Q: The target is KH domain-containing, RNA-binding, signal transduction-associated protein 3, with the sequence: IDKFQKGEGKEDEKYIDVVINKNMKLGQKVLIPVKQFPKFNFVGKLLGPRGNSLKRLQEETLTKMSILGKGSMRDKAKEEELRKSGEAKYFHLNDDLHVLIEVFAPPAEAYARMGHALEEIKKFLIP
The starting design is an antibody Fv, numbered sequentially along each chain: VH: QVQLKQSGPGLVQPGGSLSITCTVSGFFWIGPYDHWVRQSPGKGLEWLGVINSSRRPRYNTPFTSRLSINKDNSKSQVFFKMNSLQSNDTAIYYCARAFEGEPFDTDYWGQGTLVTVSA VL: DIQMTQSPVILSVSPGERVSFSCRASQSIGFGLHWYQQRTNGSPRLLIKYAHDLESGIPSRFSGSGSGTDFTLSINSVESEDIADYYCQQWKRYAMTFGAGTKLELK

Predicted structure:
Amino acid sequence: IDKFQKGEGKEDEKYIDVVINKNMKLGQKVLIPVKQFPKFNFVGKLLGPRGNSLKRLQEETLTKMSILGKGSMRDKAKEEELRKSGEAKYFHLNDDLHVLIEVFAPPAEAYARMGHALEEIKKFLIP
Amino acid sequence: QVQLKQSGPGLVQPGGSLSITCTVSGFFWIGPYDHWVRQSPGKGLEWLGVINSSRRPRYNTPFTSRLSINKDNSKSQVFFKMNSLQSNDTAIYYCARAFEGEPFDTDYWGQGTLVTVSA
Amino acid sequence: DIQMTQSPVILSVSPGERVSFSCRASQSIGFGLHWYQQRTNGSPRLLIKYAHDLESGIPSRFSGSGSGTDFTLSINSVESEDIADYYCQQWKRYAMTFGAGTKLELK
Repeated sequence: IDKFQKGEGKEDEKYIDVVINKNMKLGQKVLIPVKQFPKFNFVGKLLGPRGNSLKRLQEETLTKMSILGKGSMRDKAKEEELRKSGEAKYFHLNDDLHVLIEVFAPPAEAYARMGHALEEIKKFLIP
Repeated sequence: QVQLKQSGPGLVQPGGSLSITCTVSGFFWIGPYDHWVRQSPGKGLEWLGVINSSRRPRYNTPFTSRLSINKDNSKSQVFFKMNSLQSNDTAIYYCARAFEGEPFDTDYWGQGTLVTVSA
Repeated sequence: DIQMTQSPVILSVSPGERVSFSCRASQSIGFGLHWYQQRTNGSPRLLIKYAHDLESGIPSRFSGSGSGTDFTLSINSVESEDIADYYCQQWKRYAMTFGAGTKLELK
């Protein structure tokens, strides 16, 4: 049902898309190649001593990084228990192991931070 | 900026099947969580299921035997199929999208698809 | 399944009045609750997430409170555009469940 017969016309086709300076949320899922390198401890390399490598990486790129998916938890029996528990926060355990990179910033800045983060994370995904 | 556009309304005979395609556009997040929810006068809003970024679905228990959710990430399309519809399946069906970091923050909803199952 | 009970079924108010919507969960869900607005012929719109957090673009007259099993959505001063159905939804556990809704209407 069309309730807006009035006002239709050329204005609907000529909107100027103004660049908005408000923050946007940008995310990228980066697969960890455990199938190609099954004996390499990527999670350990990403975290570094006491988790400091990942912490520094997040600070330098101004992004949030999370290691998620199957194999992201140390205790595999507990991981399976949580995956089966029905708790929504553990649904990611049905995915392959990956790093989720998140940015919350104005559009141009968000894309720049994501690009930088992707460049830096690659260094950790090679044995 | 994100838009979810659903394929048009359906008239389904009892015992028939329903297919809805949800096409996502805008500049966004790749591979998120895609939910399906329906709304009927008798039961209100019901969550039907979700498919994650790796194409692994989870269905609400009453629908497990007759519901299939799939997606094609390269085309930004989510596919909903439900079999064996009866008159109490008459409802408006919605797709909704959330992001993996906040998988249940359904910020984006489709326009809804009215599905009528004639008795 | 976690059952969500909303009350009252209908709220009838005059413009400018303060209103409160109640939602109760059958078991504790912490802050795992969202509030939605649905105007006539519209899709649900996320208003409040995590029981308290106002979604971007939602007027500040909306607020949320509560945790565990008892939750409240409030509109400080009702405007005509607020006439809609309001739903709570838990997302703590599968299956996600909604309350039956509260209709806000003008006297």
Everything said here about structure or binding is computed, and none of it has been measured. How would binding to the target shift if the starting design took on heavy R56N, heavy E100S and light Y94F together?

A: It would probably not shift, so the starting design remains the current lead. In the second heavy-chain CDR loop, Arg56 packs against the target's Asn94 and hydrogen-bonds to its backbone, while Asn56 hardly reaches it. In the third, Glu100 packs on the target's Leu68, His98 and Leu100 and hydrogen-bonds to His98, but its charge lies near the target's Asp95; Ser100 keeps only a faint touch on Leu100. In the third light-chain loop, Phe94 keeps the backbone bond to the target's Gly86 and the packing on Phe91, but not that on Ala88. Relief from the repulsion at Asp95 may offset lost contacts, though three mutations at once cannot be told apart.

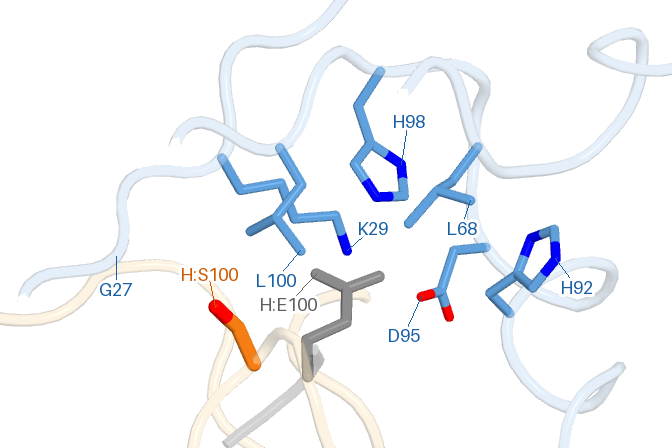
Heavy E100S beside the target's Leu68, Asp95, His98 and Leu100, with the old side chain gray, the new one orange and the target blue. Each close-up shows one of several predicted models, with close polar atoms joined by dashes; the discussion ignores those that don't recur across predictions.

Q: Is light K92M, made alone on the starting design, a favourable change for binding the target?

A: No, it is predicted to be unfavourable, and the lead stays as it is. Lys92 sits in the third light-chain loop, where its backbone pairs with the backbone of the target's Ala88. With Met92 the model cannot settle on a trustworthy placement, so no new contacts can be read. A methionine could in principle make the same backbone bond, so the contacts alone do not explain the loss.

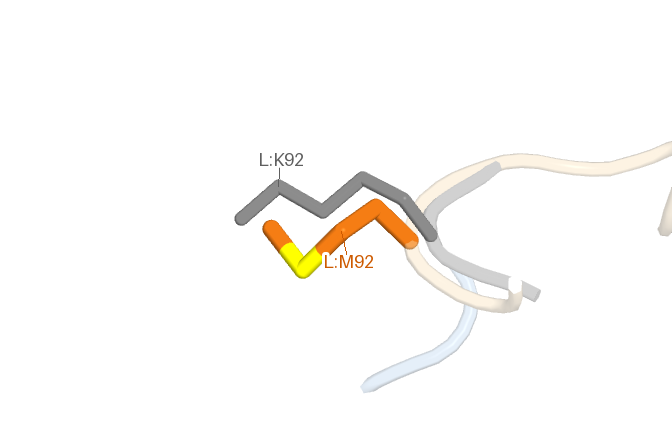
Light K92M, with no target residue close enough to be drawn.

Q: Is the starting design with light Y94F alone a weaker or stronger partner for the target?

A: Stronger, it appears from the predictions, and this design becomes the current lead. Phe94 does what Tyr94 did: its backbone bonds to that of the target's Gly86, and its ring packs on Ala88 and Phe91. The tyrosine's hydroxyl had no hydrogen bond to the target, so a plausible reason is that the more greasy ring suits this patch better. Elsewhere, heavy Glu100 loses its packing on the target's His98.

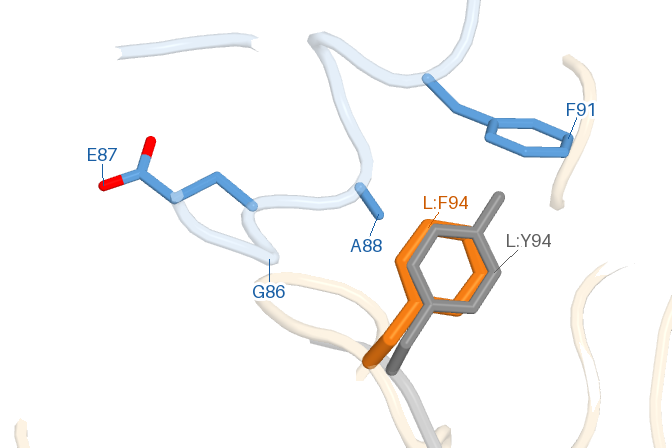
Light Y94F beside the target's Gly86, Glu87, Ala88 and Phe91.

Q: Say what heavy I30V and heavy R56N, added together to the current lead, do to the interaction with the target.

A: They are predicted to tighten it, a plain gain, and both are carried forward. In the first heavy-chain loop, Ile30 packs on the target's Gln28; Val30 still does, and its backbone also bonds to that of Gly27. In the second loop, Asn56 keeps Arg56's hydrogen bond to the backbone of the target's Asn94 and adds one to Asp95. Heavy Glu100, unchanged, now forms a salt bridge with the target's Lys29. The extra polar contacts probably help, but the two mutations' shares are unknown.

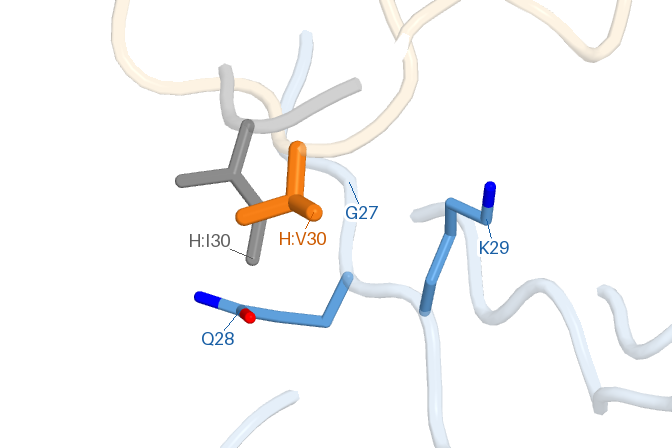
Heavy I30V beside the target's Gly27, Gln28 and Lys29.

Q: How would binding shift if the current lead took on heavy G31T, heavy G101E and heavy F104W?

A: It would probably strengthen by a large margin, and all three mutations join the lead. Gly31, in the first heavy-chain loop, barely meets the target's Lys29, whereas Thr31 packs on Gly27, Gln28, Lys29 and Leu100. In the third loop, Gly101 makes only faint contact; Glu101 packs on the target's Lys25, Leu100 and Glu102, despite sharing a negative charge with Glu102. Trp104 packs on the target's Ala88, as Phe104 did, and on Phe91 too. Heavy Trp29 also shifts, gaining a backbone bond to Gly27. Larger side chains filling space left by smaller ones is a likely reason, but the gain belongs to the trio.

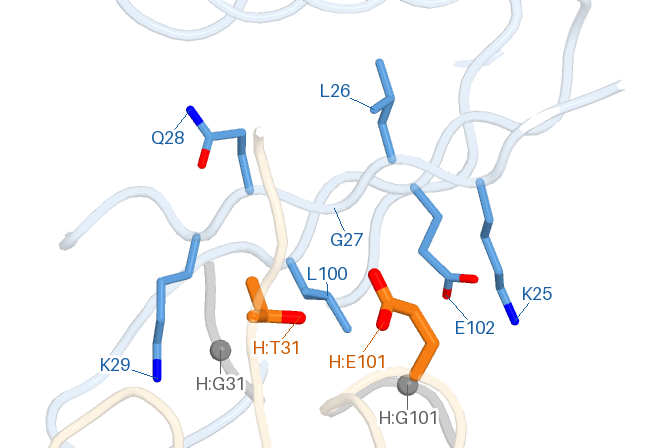
Heavy G31T and G101E beside the target's Lys25, Gly27, Gln28, Lys29, Leu100 and Glu102.

Q: Are heavy W29S, heavy V30T and light K92H a favourable set for the current lead?

A: No, unfavourable, and by a large predicted margin; the lead is unchanged. Trp29, in the first heavy-chain loop, packs on the target's Leu26, Gln28, Tyr111 and Met114; Ser29 keeps only a hydrogen bond to the backbone of Gly27. Thr30 actually gains hydrogen bonds to Gly27 and Gln28. Light His92 loses the backbone bond to Ala88. Giving up a large aromatic surface is a likely part of the cost, but the three are not separated.

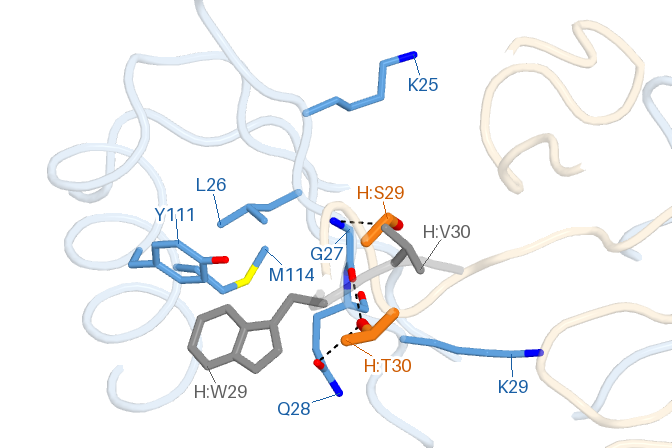
Heavy W29S and V30T beside the target's Leu26, Gly27, Gln28, Tyr111 and Met114.

Q: With heavy E100S, heavy E102L and light K92H, is the current lead a weaker or stronger partner?

A: Weaker, it appears, with a large predicted drop, so the lead stands. In the third heavy-chain loop, Glu100 bridges to the target's Lys29, hydrogen-bonds to His98 and packs on Leu100, while Glu102 lies close to Lys25. Light Lys92 holds its backbone bond to Ala88. No replacement is placed reliably. Removing two negative charges beside target lysines may well hurt, though the light-chain mutation could share the blame.

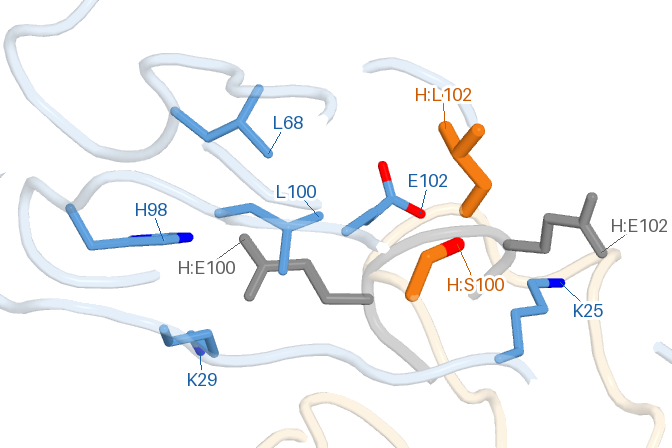
Heavy E100S and E102L beside the target's Lys25, Lys29, His98 and Leu100.

Q: Say what heavy V30T and light K92H do to the current lead's interaction with the target.

A: They are predicted to loosen it greatly, and neither is kept. Val30 and Lys92 each offer a backbone bond, to the target's Gly27 and Ala88 respectively. The model gives no dependable position for Thr30 or His92, so the contacts do not show which mutation matters or why.

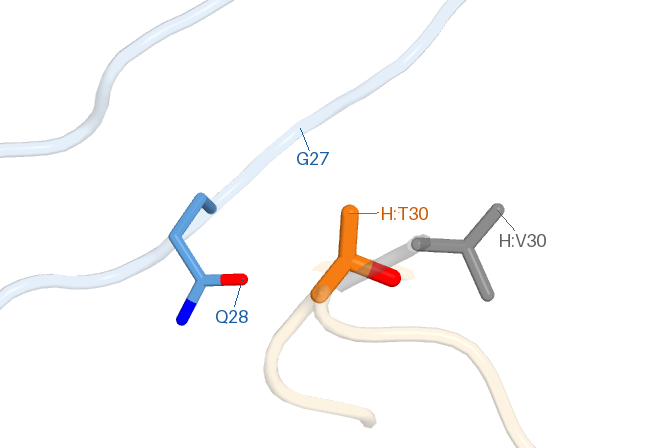
Heavy V30T beside the target's Gly27 and Gln28.

Q: How would binding shift if the current lead took on heavy T31E, heavy E101I and light F94P?

A: It would likely weaken, and by a lot; the lead is unchanged. Thr31 packs along the target's Gly27, Gln28, Lys29 and Leu100, Glu101 on Lys25, Leu100 and Glu102, and light Phe94 on Ala88 and Phe91, with a backbone bond to Gly86. None of the replacements is confidently placed. Proline has no backbone N–H and no aromatic ring, which could harm the light-chain contact, but the drop cannot be assigned to one mutation.

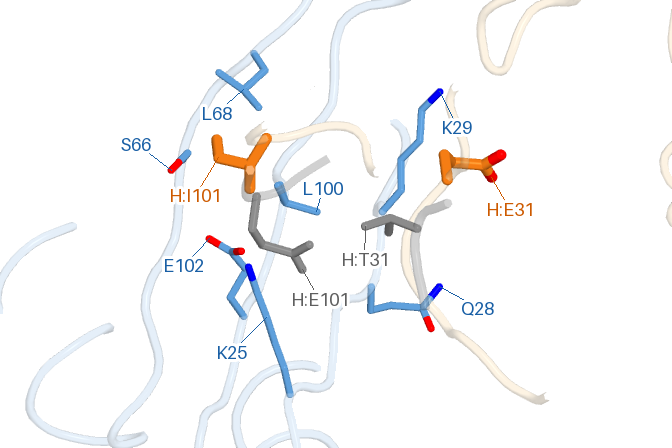
Heavy T31E and E101I beside the target's Lys25, Gln28, Lys29, Leu100 and Glu102.

Q: Is the pair heavy N52H and heavy W104D favourable for the current lead?

A: No, it is predicted to be strongly unfavourable, and the lead holds. In the second heavy-chain loop, Asn52 packs on the target's Phe91 and hydrogen-bonds to Asp95; in the third, Trp104 packs on Ala88 and Phe91. Neither new side chain has a reliable position. Swapping an aromatic ring for a charged aspartate on this nonpolar patch is a likely problem, though His52 may contribute.

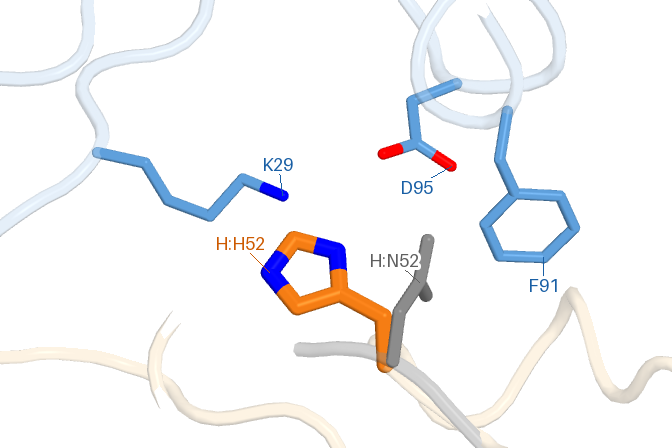
Heavy N52H, laid onto the earlier design's pose, beside the target's Lys29, Phe91 and Asp95.

Q: Is the current lead with heavy N52A and heavy N56Q a weaker or stronger partner?

A: Weaker, it appears, again by a large predicted margin, so neither is adopted. Both asparagines, in the second heavy-chain loop, hydrogen-bond to the target's Asp95; Asn52 also packs on Phe91, and Asn56 also bonds to the backbone of Asn94. The modelled replacements are too uncertain to read. Alanine's side chain cannot hydrogen-bond, which may cost the contact with Asp95, but the effect of Gln56 is not isolated.

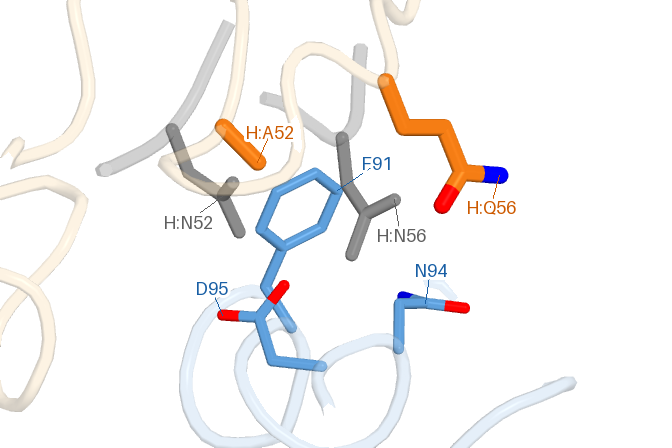
Heavy N52A and N56Q beside the target's Phe91, Asn94 and Asp95.

Q: Say what heavy W29D and heavy S54D do to the current lead's interaction.

A: They are predicted to loosen it severely, and the lead stays put. Trp29 packs on the target's Leu26, Gln28, Tyr111 and Met114, with a backbone bond to Gly27. Ser54, in the second loop, hydrogen-bonds to Lys29 and packs on Asp95. Neither aspartate is placed with confidence. Asp29 would put a charge where a broad ring sat, and Asp54 would put one beside the target's own Asp95; either could hurt.

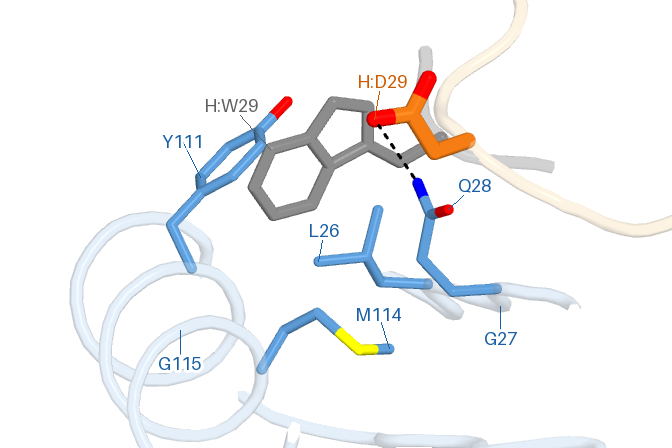
Heavy W29D beside the target's Leu26, Gly27, Gln28, Tyr111 and Met114.

Q: How would binding shift if the current lead took on heavy S54N, light R93T and light F94N?

A: It would likely weaken, with a large drop, and none is kept. Ser54 touches the target's Lys29 and Asp95. In the third light-chain loop, Arg93 forms a salt bridge with Glu87 and hydrogen-bonds to the backbone of Ser85, while Phe94 packs on Ala88 and Phe91. The new residues have no trustworthy placement. Losing arginine's positive charge and phenylalanine's ring are both plausible causes, left unseparated.

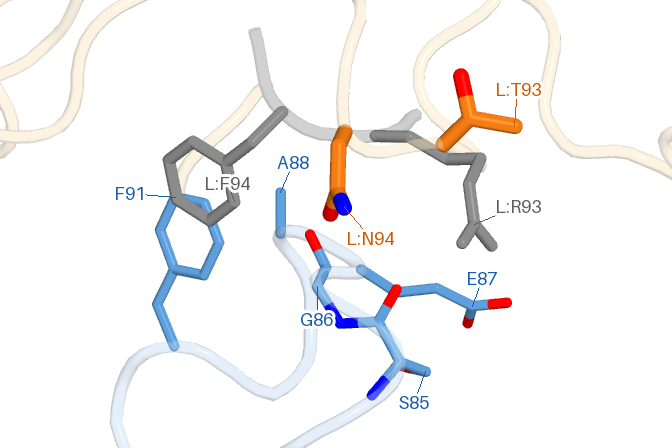
Light R93T and F94N beside the target's Ser85, Gly86, Glu87, Ala88 and Phe91.

Q: Is heavy E102L, made alone, favourable for the current lead?

A: No, unfavourable, and the predicted loss is large, so Glu102 stays. In the third heavy-chain loop, Glu102 only grazes the target's Lys25, and Leu102 does the same. Around it, heavy Glu100 loses its hydrogen bond to His98 and Glu101 its packing on the target's Glu102. Leucine cannot offer a negative charge to Lys25, which may matter, but such modest contact changes do not fully explain so large a drop.

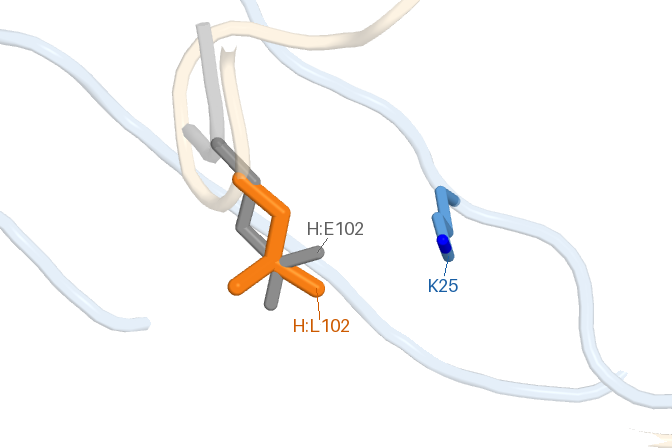
Heavy E102L beside the target's Lys25.

Q: With heavy F28W and light K92H, is the current lead a weaker or stronger partner?

A: Weaker, it appears, by a large predicted margin, and the lead is unchanged. Phe28, in the first heavy-chain loop, only brushes the target's Leu26 and Tyr111, while light Lys92 keeps its backbone bond to Ala88. Neither replacement is confidently placed. Tryptophan's extra bulk might not fit, but the contacts cannot settle that or rule out His92 as the cause.

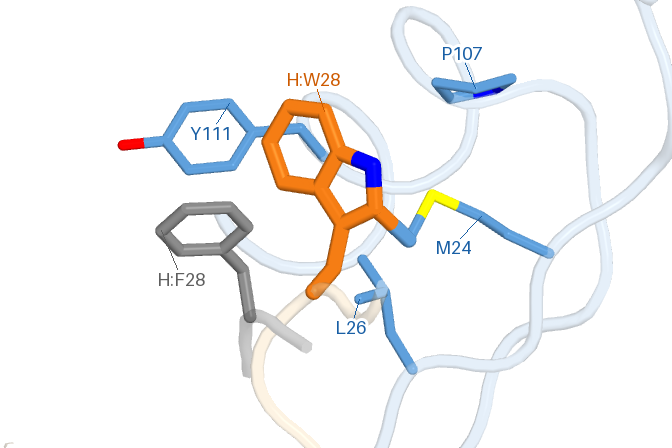
Heavy F28W beside the target's Met24, Leu26, Pro107 and Tyr111.

Q: Say what heavy S54R and heavy R58F do to the current lead's interaction.

A: They are predicted to loosen it greatly, and neither is carried forward. Both sit in the second heavy-chain loop, where Ser54 hydrogen-bonds to the target's Lys29 and packs on Asp95, and Arg58 packs on Phe91. The replacements cannot be placed reliably. Arg54 would bring a bulky positive charge close to Lys29, a likely source of repulsion, though Phe58 is not cleared.

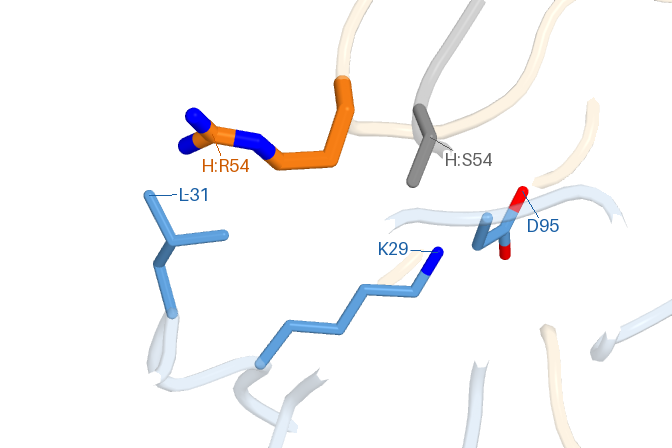
Heavy S54R beside the target's Lys29, Leu31 and Asp95.

Q: How would binding shift if the current lead took on heavy R58Q alone?

A: It would probably not shift, so the lead keeps Arg58. Gln58 still packs on the target's Phe91, which suggests that the arginine's charge is not essential there. Light Met96 loses its packing on Ala88, with no evident penalty.

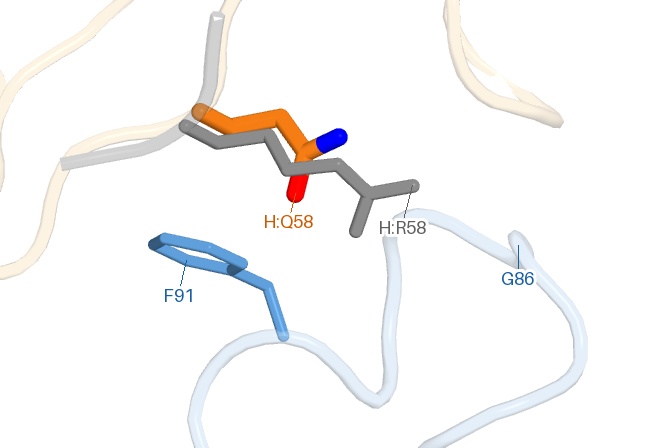
Heavy R58Q beside the target's Gly86 and Phe91.

Q: Which design is best overall?

A: It is the starting design carrying light Y94F and heavy I30V, R56N, G31T, G101E and F104W, predicted to bind far better than the start: VH: QVQLKQSGPGLVQPGGSLSITCTVSGFFWVTPYDHWVRQSPGKGLEWLGVINSSRNPRYNTPFTSRLSINKDNSKSQVFFKMNSLQSNDTAIYYCARAFEEEPWDTDYWGQGTLVTVSA VL: DIQMTQSPVILSVSPGERVSFSCRASQSIGFGLHWYQQRTNGSPRLLIKYAHDLESGIPSRFSGSGSGTDFTLSINSVESEDIADYYCQQWKRFAMTFGAGTKLELK

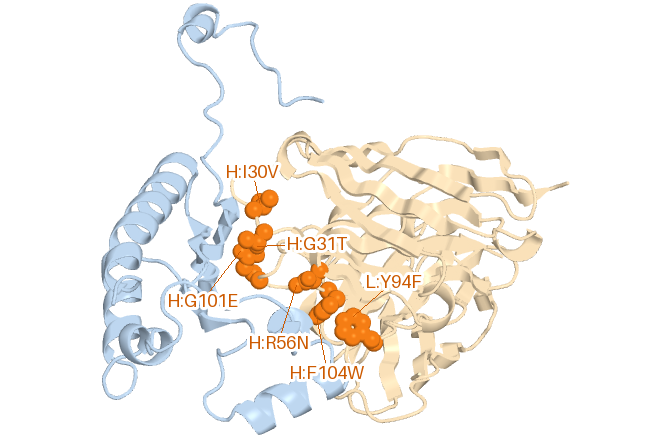
The whole final complex, with the target pale blue, the binder pale orange and the side chains that differ from the start shown as orange spheres.

Q: What does this target want from a binder?

A: The predictions favor three kinds of contact. The first is a snug first heavy-chain loop along the target's strand from Lys25 to Lys29: a broad aromatic at 29 and a small side chain such as threonine at 31. Both replacements of Trp29 fare far worse, though always in company.

The second is aromatic packing around the target's Ala88 and Phe91, from heavy Trp104 and light Phe94. Phe94 is the clearest lesson, since Y94F helps on its own; polar or proline replacements appear only in failing sets. Light Lys92 is best left alone: K92M weakens binding by itself, and every set containing K92H does far worse.

The third is matched polarity. Heavy Glu102, near Lys25, is costly to replace even alone, and Glu100 pairs with Lys29. Asparagines at heavy 52 and 56 suit Asp95, and Ser54 fits between Lys29 and Asp95, where aspartate, asparagine and arginine all sit in failing sets. Light Arg93 pairs with Glu87. Heavy 58 is more forgiving, as glutamine serves about as well as arginine.

What to avoid, then, is charge in place of the aromatics, and loss of the acidic residues facing the lysines. Where mutations came together, these remain leanings to be tested one at a time.